Nanobody changes against an actinomycete phosphatase domain

A cysteine on a short helix lies at the heart of this binding site, with acidic and proline-bearing loops nearby. The target is a phosphotyrosine protein phosphatase I domain-containing protein from Actinomycetes, and the binder is a nanobody. All structures and binding effects described here come from computer prediction, not laboratory measurement.

Target sequence: MSPEHQKPSVLFVCSTNSGKSQMAAGLMRKEAGGRIDVHSGGTHPGTEVNEQSARSLREVGADMSGERPKPIDPGLLCSVDRVVILGQNAQLDPPEGVRVERWETDEPSQRGIEGEERMRLIRDDIAARVRALAEELTGGES

Starting nanobody: DVQLQASGGGSVQAGGSLRLSCVASQNLSDIGGMGWYRQVPGSQRERVALISNYRIKYAGSVEGRFTISRDNAKNSIYLQMNNLKPEDSAVYYCRAYTENRYWGQGTQVTVSS

Folding the sequences together gives this model.
């Protein structure tokens, strides 16, 4: 096994791991088609995934229905190629050398958009960011 | 608190080998990941190698020459350094990813041409 055949990896994090981080993971699995090793976790995991989030993903051919909220695995946190924090509430102190970025995603309720339309806009914001990250991780040069 | 002490450093001619050791104060199976870092005076610490339950990673500058491993029975991780070059000279530190950023005493590696 050689290093140039090891596929890239990402860990998506939010507070509960029931909504945004699950949506990002599901969208990345769809975008990369197995070319990226995709994980998610929560700093304070909830009990079940957000059904509105799951429905919004199914509309675009992505899936999170088999997922459950879970804590962040320390072994993943220290060793994935990228950690992505979605939202402002998750507090994370990763070790030195870990590439971390934070996505401040759209919040349409601040302009009066609620329900399924709100979730679709959040999904689409995340999807655009996922596409850009997937291109970066799989090598825009290849 | 996880306490870590790196050892096994020394002086060696270019092309030589050294094996660094790091002993942990707690069971390695409870530690999610561990790594080796190095620092040249005036520079930031550079991660050289990492081992976790999921993968092993190396810095590009040492790939193919260094090997990280662990021995759970001895509560230790190791860094086998082969084909050493003068630019590998540094203080080497080990680190465990648990809940804090403890940096213990490092071990000096000096490679002469």
């Amino acid at each position: 096994m050689s290093p140039e055949h090891q596929k890239p990896s990402v860990l998506f994090v939010c507070s509960t791991n029931s909504g945004k981080s699950q949506m990002a993971a599901g969208l990345m699995r769809k975008e990369a088609g197995g070319r990226i090793d995709v994980h998610s976790g929560g700093t304070h995991p909830g009990t079940e995934v957000n059904e509105q989030s799951a429905r919004s993903l199914r509309e675009v051919g992505a899936d999170m229905s088999g997922e459950r909220p879970k804590p962040i695995d320390p072994g993943l946190l220290c060793s994935v190629d990228r950690v992505v924090i979605l939202g402002q509430n998750a507090q994370l102190d990763p070790p030195e050398g870990v590439r971390v970025e934070r996505w401040e995603t759209d919040e349409p309720s601040q302009r009066g958009i609620e329900g399924e339309e709100r979730m679709r806009l959040i999904r689409d914001d995340i999807a655009a960011r996922v596409r850009a990250l997937a291109e970066e991780l799989t090598g825009g040069e290849s | 608190d996880v306490q870590l002490q790196a050892s096994g450093g020394g002086s060696v001619q270019a092309g030589g080998s050294l094996r660094l050791s790091c002993v942990a104060s707690q069971n390695l199976s409870d530690i999610g990941g561990m790594g080796w870092y190095r620092q040249v005076p005036g520079s930031q610490r550079e991660r050289v190698a990492l081992i976790s339950n999921y993968r092993i990673k190396y810095a590009g500058s040492v790939e193919g020459r260094f090997t990280i491993s662990r021995d759970n029975a001895k509560n230790s991780i190791y860094l086998q350094m082969n084909n050493l070059k003068p630019e590998d000279s540094a203080v080497y530190y080990c680190r465990a990813y648990t809940e804090n950023r403890y940096w213990g005493q490092g071990t000096q590696v000096t490679v002469s041409s």

Residues are numbered sequentially along each chain, without an antibody numbering scheme. Every change is in the binder, and each mutant is compared with the reference, the best design so far.

Problem. Binder S52, in CDR2, rests against target G75 and hydrogen bonds to S79. What follows from changing S to N at position 52?

Solution. Predicted binding is reduced, and the complex can no longer be modelled with confidence. Asparagine can also form hydrogen bonds, but is probably too large so close to the helix.

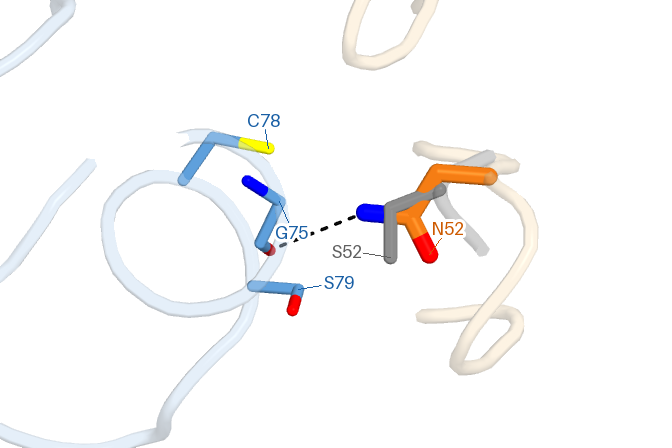
S to N at position 52 near target G75, C78 and S79, with the old side chain gray, the new one orange and target residues blue. Each close-up shows one of several predicted models, with close polar atoms joined by dashes; some don't hold up in repeat predictions, and the text doesn't count them.

Problem. Binder K57, in CDR2, lies against target S79, hydrogen bonds to its backbone and forms a salt bridge with D81. How does K to L at position 57 fare?

Solution. Predicted binding is essentially unchanged, so the reference stays. Leucine keeps only the packing on S79. Binder R55 leaves target D37 and takes over both polar contacts, which may compensate.

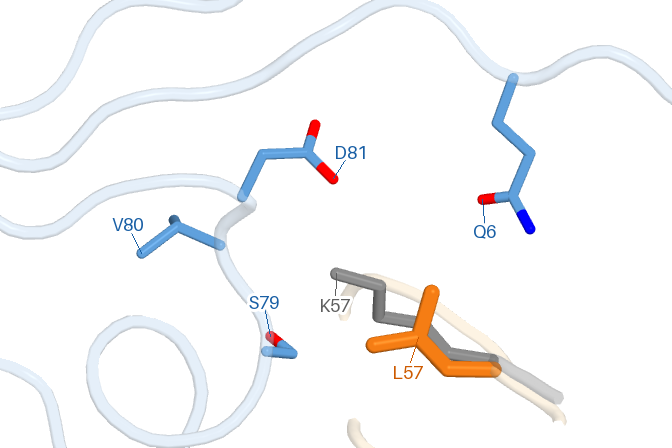
K to L at position 57, with target Q6, S79, V80 and D81.

Problem. Binder R95, in CDR3, forms a salt bridge with target E96. What does R to K at position 95 do?

Solution. The mutant is about level by the score and is not kept. Lysine makes no lasting contact with the target, suggesting that the salt bridge contributes little.

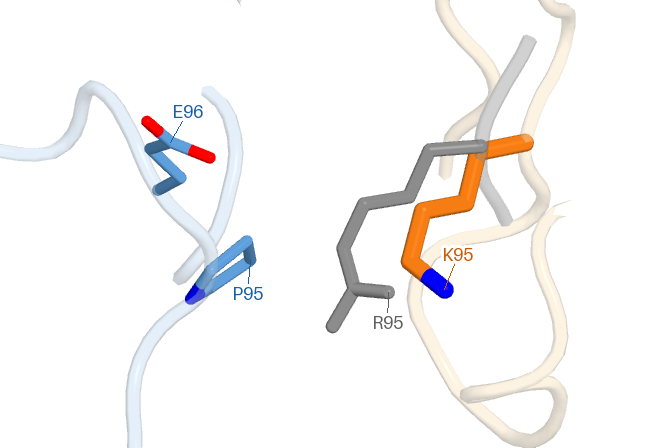
R to K at position 95, with target P95 and E96.

Problem. Binder Y54, in CDR2, hydrogen bonds to target D73 and lies across D73, G75 and L76. What is the effect of Y to D at position 54?

Solution. The change is expected to hurt badly, and no reliable binding arrangement emerges. Aspartate removes the ring's broad surface and would put a negative charge near D73, both plausible causes.

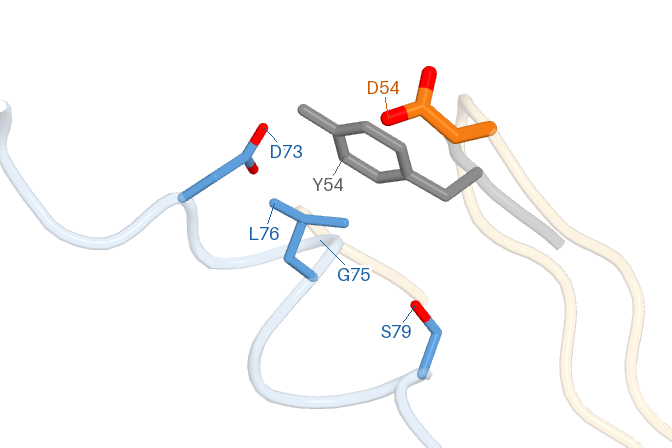
Y to D at position 54, with target D73, G75, L76 and S79.

Problem. Binder R95 still pairs with target E96. What happens with R to Y at position 95?

Solution. Predicted binding is greatly improved, and this mutant becomes the reference. Tyrosine gives up the salt bridge and settles against target P95, while binder R55 loses a hydrogen bond to target S9. Aromatic rings suit proline, although removing arginine could itself be the benefit.

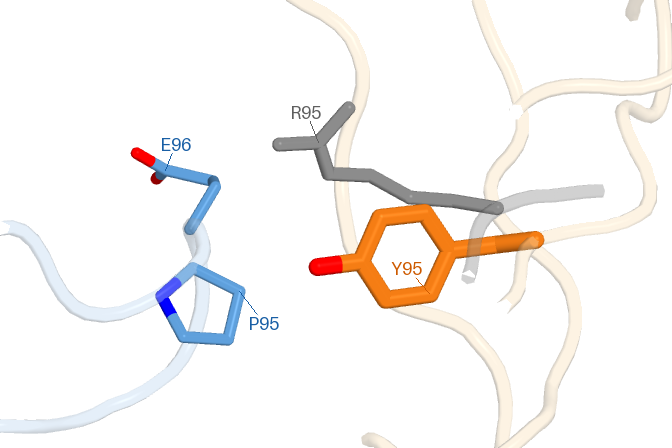
R to Y at position 95, with target P95 and E96.

Problem. Binder L50, in CDR2, sits against target C78 and S79. How does L to F at position 50 compare?

Solution. It is far inferior by the score, and the binder's placement becomes uncertain. Leucine probably fills the available space, leaving no room for a rigid ring.

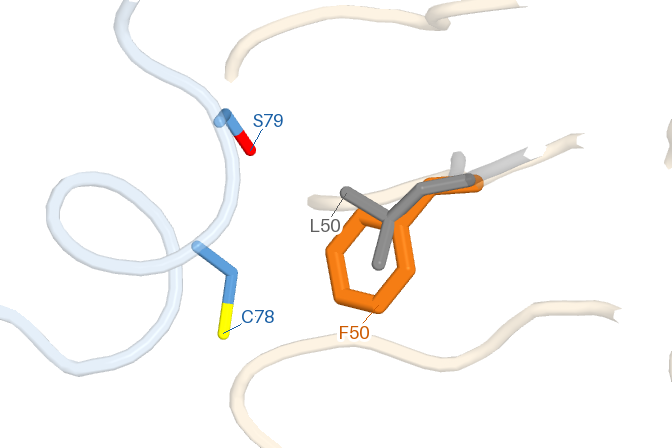
L to F at position 50, with target C78 and S79.

Problem. Binder Y54 covers target D73, G75 and L76, with a hydrogen bond to D73. What comes of Y to T at position 54?

Solution. Predicted binding is sharply reduced, with no dependable model of the complex. Threonine is neutral, so charge repulsion cannot explain both mutants at this position. The likely common cause is losing tyrosine's reach and surface.

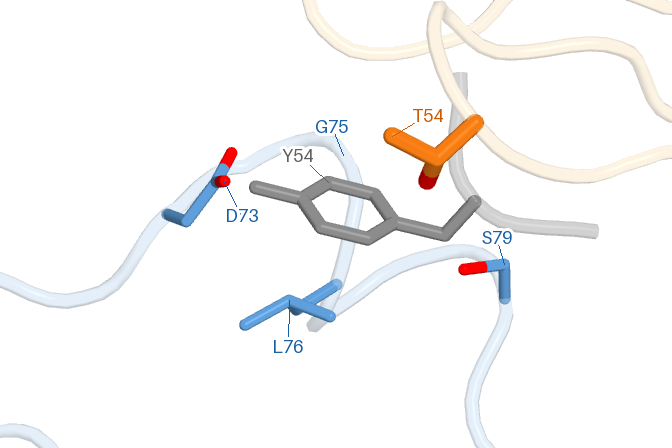
Y to T at position 54, with target D73, G75, L76 and S79.

Problem. Binder Y95 leans on target P95. What follows from Y to N at position 95?

Solution. Predicted binding is roughly unchanged, and tyrosine stays. Asparagine has no persistent target contact, but binder Y97 gains a hydrogen bond to the backbone of target D93. The ring seems dispensable, so the earlier gain may owe much to losing the long, positive side chain.

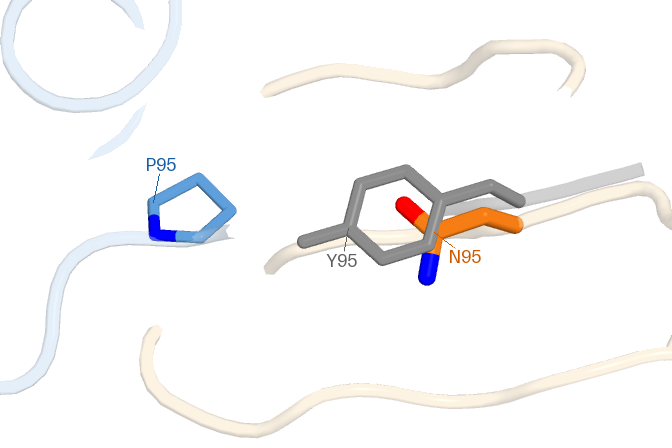
Y to N at position 95, with target P95.

Problem. Binder G33, in CDR1, only grazes target C78. What does G to R at position 33 do?

Solution. It is expected to hurt greatly, and the prediction cannot settle on a bound arrangement. Arginine probably crowds a spot where glycine lets the helix approach closely.

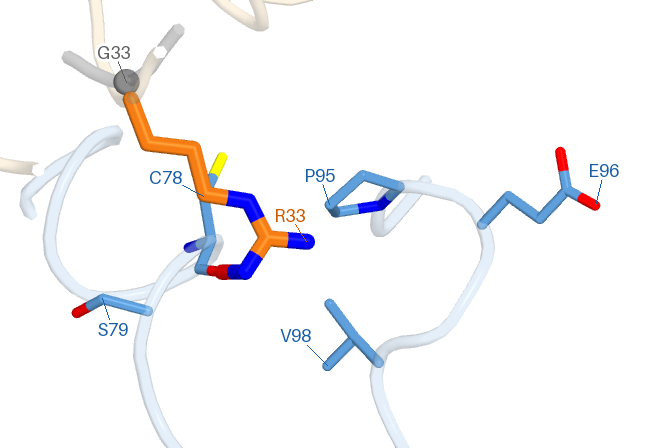
G to R at position 33, with target C78, S79, P95, E96 and V98.

Problem. Binder R55, in CDR2, forms a salt bridge with target D37 and rests on S79. How does R to S at position 55 fare?

Solution. Predicted binding is much reduced. Serine merely brushes target Q6 and S79. Binder R47 loses its contacts with target C78 and G97, and binder L50 loses S79, although binder Y97 gains a hydrogen bond to the target D93 backbone. A large side chain here may brace the surrounding interface.

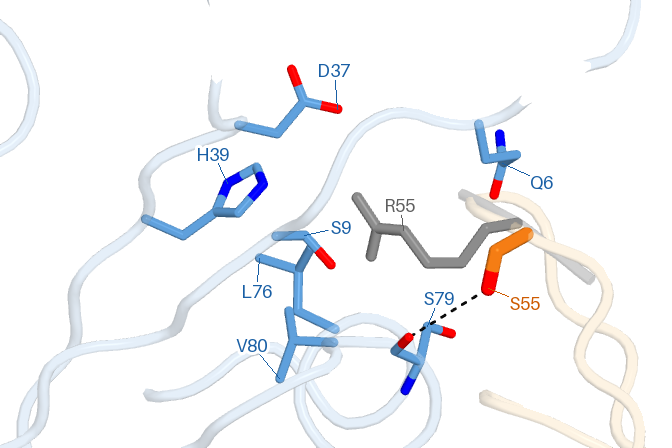
R to S at position 55, with target Q6, S9, D37, H39, L76, S79 and V80.

Problem. Binder G32, in CDR1, lightly touches target P74, G75 and C78. What is the effect of G to V at position 32?

Solution. The mutant is far inferior by the score. Valine does pack against P74 and G75, so the contacts do not explain the drop. The loop may need glycine's backbone freedom.

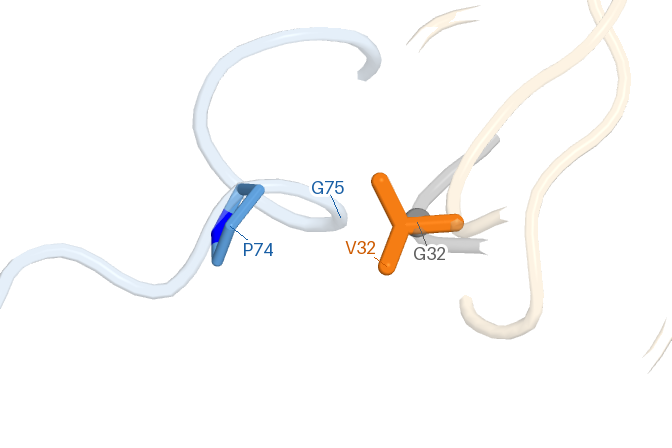
G to V at position 32, with target P74 and G75.

Problem. Binder Y95 remains against target P95. What happens with Y to T at position 95?

Solution. Predicted binding is reduced. Threonine holds no steady contact, binder Y97 leaves target P74 and L77, and binder R101 loses its hydrogen bond to the target D93 backbone. Binder R55 regains its bond to target S9. Since asparagine is tolerated without touching the target, threonine's branched shape may be disturbing CDR3.

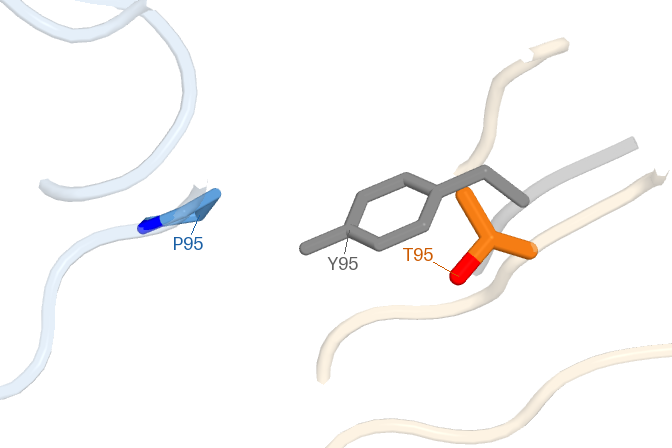
Y to T at position 95, with target P95.

Problem. Binder K57 forms a salt bridge with target D81. What comes of K to E at position 57?

Solution. The change is expected to hurt severely, and the modelled complex becomes unreliable. Neutral leucine is tolerated here, so repulsion from D81 is a likelier cause than the missing salt bridge alone.

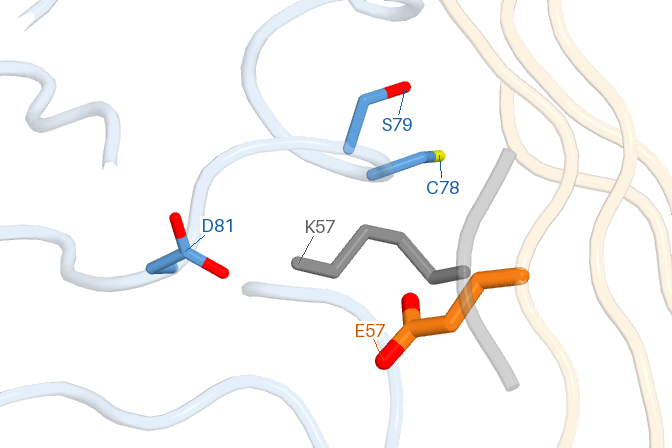
K to E at position 57, with target C78, S79 and D81.

Problem. Binder R101, in CDR3, packs and forms a salt bridge with target D93, and hydrogen bonds to the backbones of D93 and P94. How does R to H at position 101 compare?

Solution. Predicted binding is improved, making this mutant the reference. Histidine lies against D93 and hydrogen bonds to both its side chain and backbone. Binder Y97 also bonds to that backbone, while binder R47 loses contact with target G97. The compact ring may fit this loop more neatly than arginine.

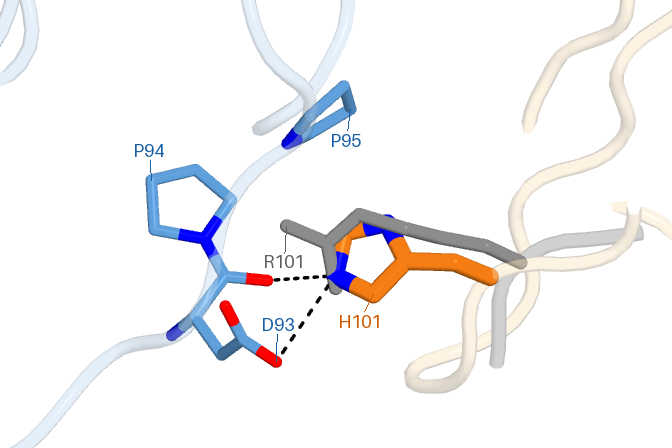
R to H at position 101, with target D93, P94 and P95.

Problem. With H101 now in the binder, its Y95 still rests on target P95. What does Y to R at position 95 do?

Solution. Predicted binding is greatly reduced. Arginine also touches P95, but forms no salt bridge with E96. Binder Y37 loses its packing on target E96, and binder Y97 leaves target P74 and L77. Arginine apparently unsettles its aromatic neighbours, so touching the proline is not enough.

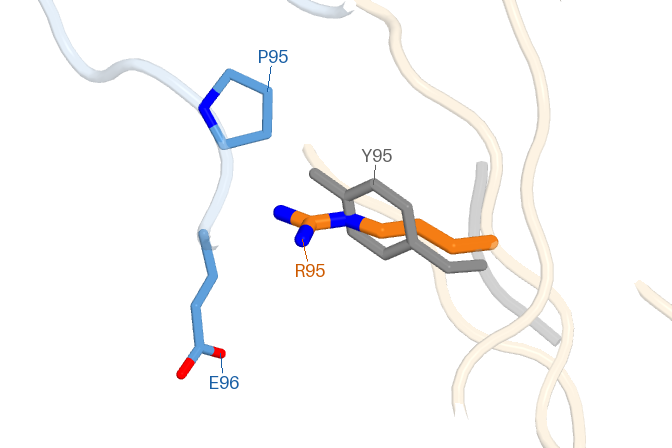
Y to R at position 95, with target P95 and E96.

Problem. Binder R55 pairs with target D37 and lies on S79. What follows from R to Y at position 55?

Solution. The mutant is superior by the score and becomes the reference. Tyrosine spreads over target S9, D37, S79 and V80 and hydrogen bonds to D37 and H39. Taken with the serine result, this suggests that bulk and polar reach matter more here than charge.

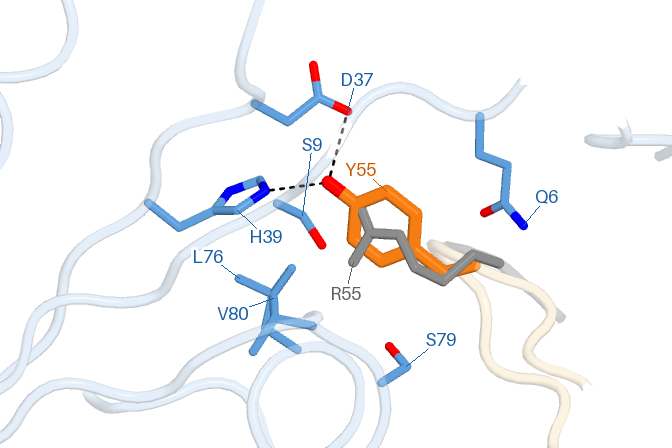
R to Y at position 55, with target Q6, S9, D37, H39, L76, S79 and V80.

The best design overall carries R to Y at position 95, R to H at position 101 and R to Y at position 55. Its predicted binding is greatly improved over the start, and its interface is modelled with confidence.

Final nanobody: DVQLQASGGGSVQAGGSLRLSCVASQNLSDIGGMGWYRQVPGSQRERVALISNYYIKYAGSVEGRFTISRDNAKNSIYLQMNNLKPEDSAVYYCYAYTENHYWGQGTQVTVSS

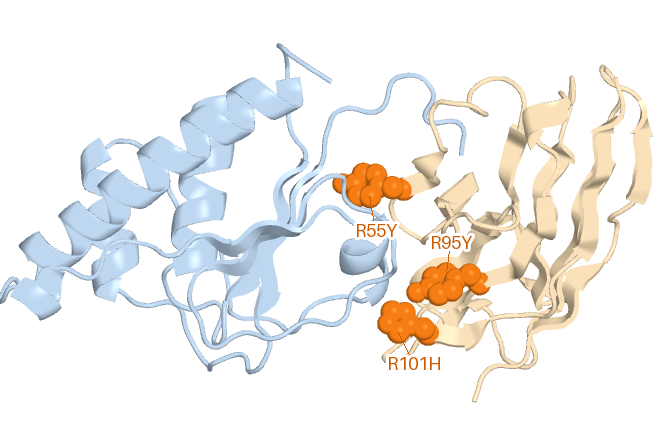
The final complex, with the target pale blue, the binder pale orange and side chains that differ from the start as orange spheres.

Against the target helix from P74 to S79, the predictions favor a close fit: glycine at binder positions 32 and 33, leucine at 50, serine at 52 and tyrosine at 54. They favor tyrosine at binder 55 to reach target D37 and H39, and histidine at 101 to hydrogen bond with target D93. Binder 95 suits an uncharged residue, tyrosine or asparagine, while 57 accepts lysine or leucine. Binder Y37, R47 and Y97, never varied, add contacts with the helix and the target loop from D93 to E96.

The predictions argue against extra bulk at binder 32, 33, 50 and 52, small side chains at 54 and 55, negative charge at 57, and arginine, lysine or threonine at 95. Although the site is acidic, all three retained changes replace a salt-bridging arginine with a ring, suggesting that fit counts for more than added positive charge.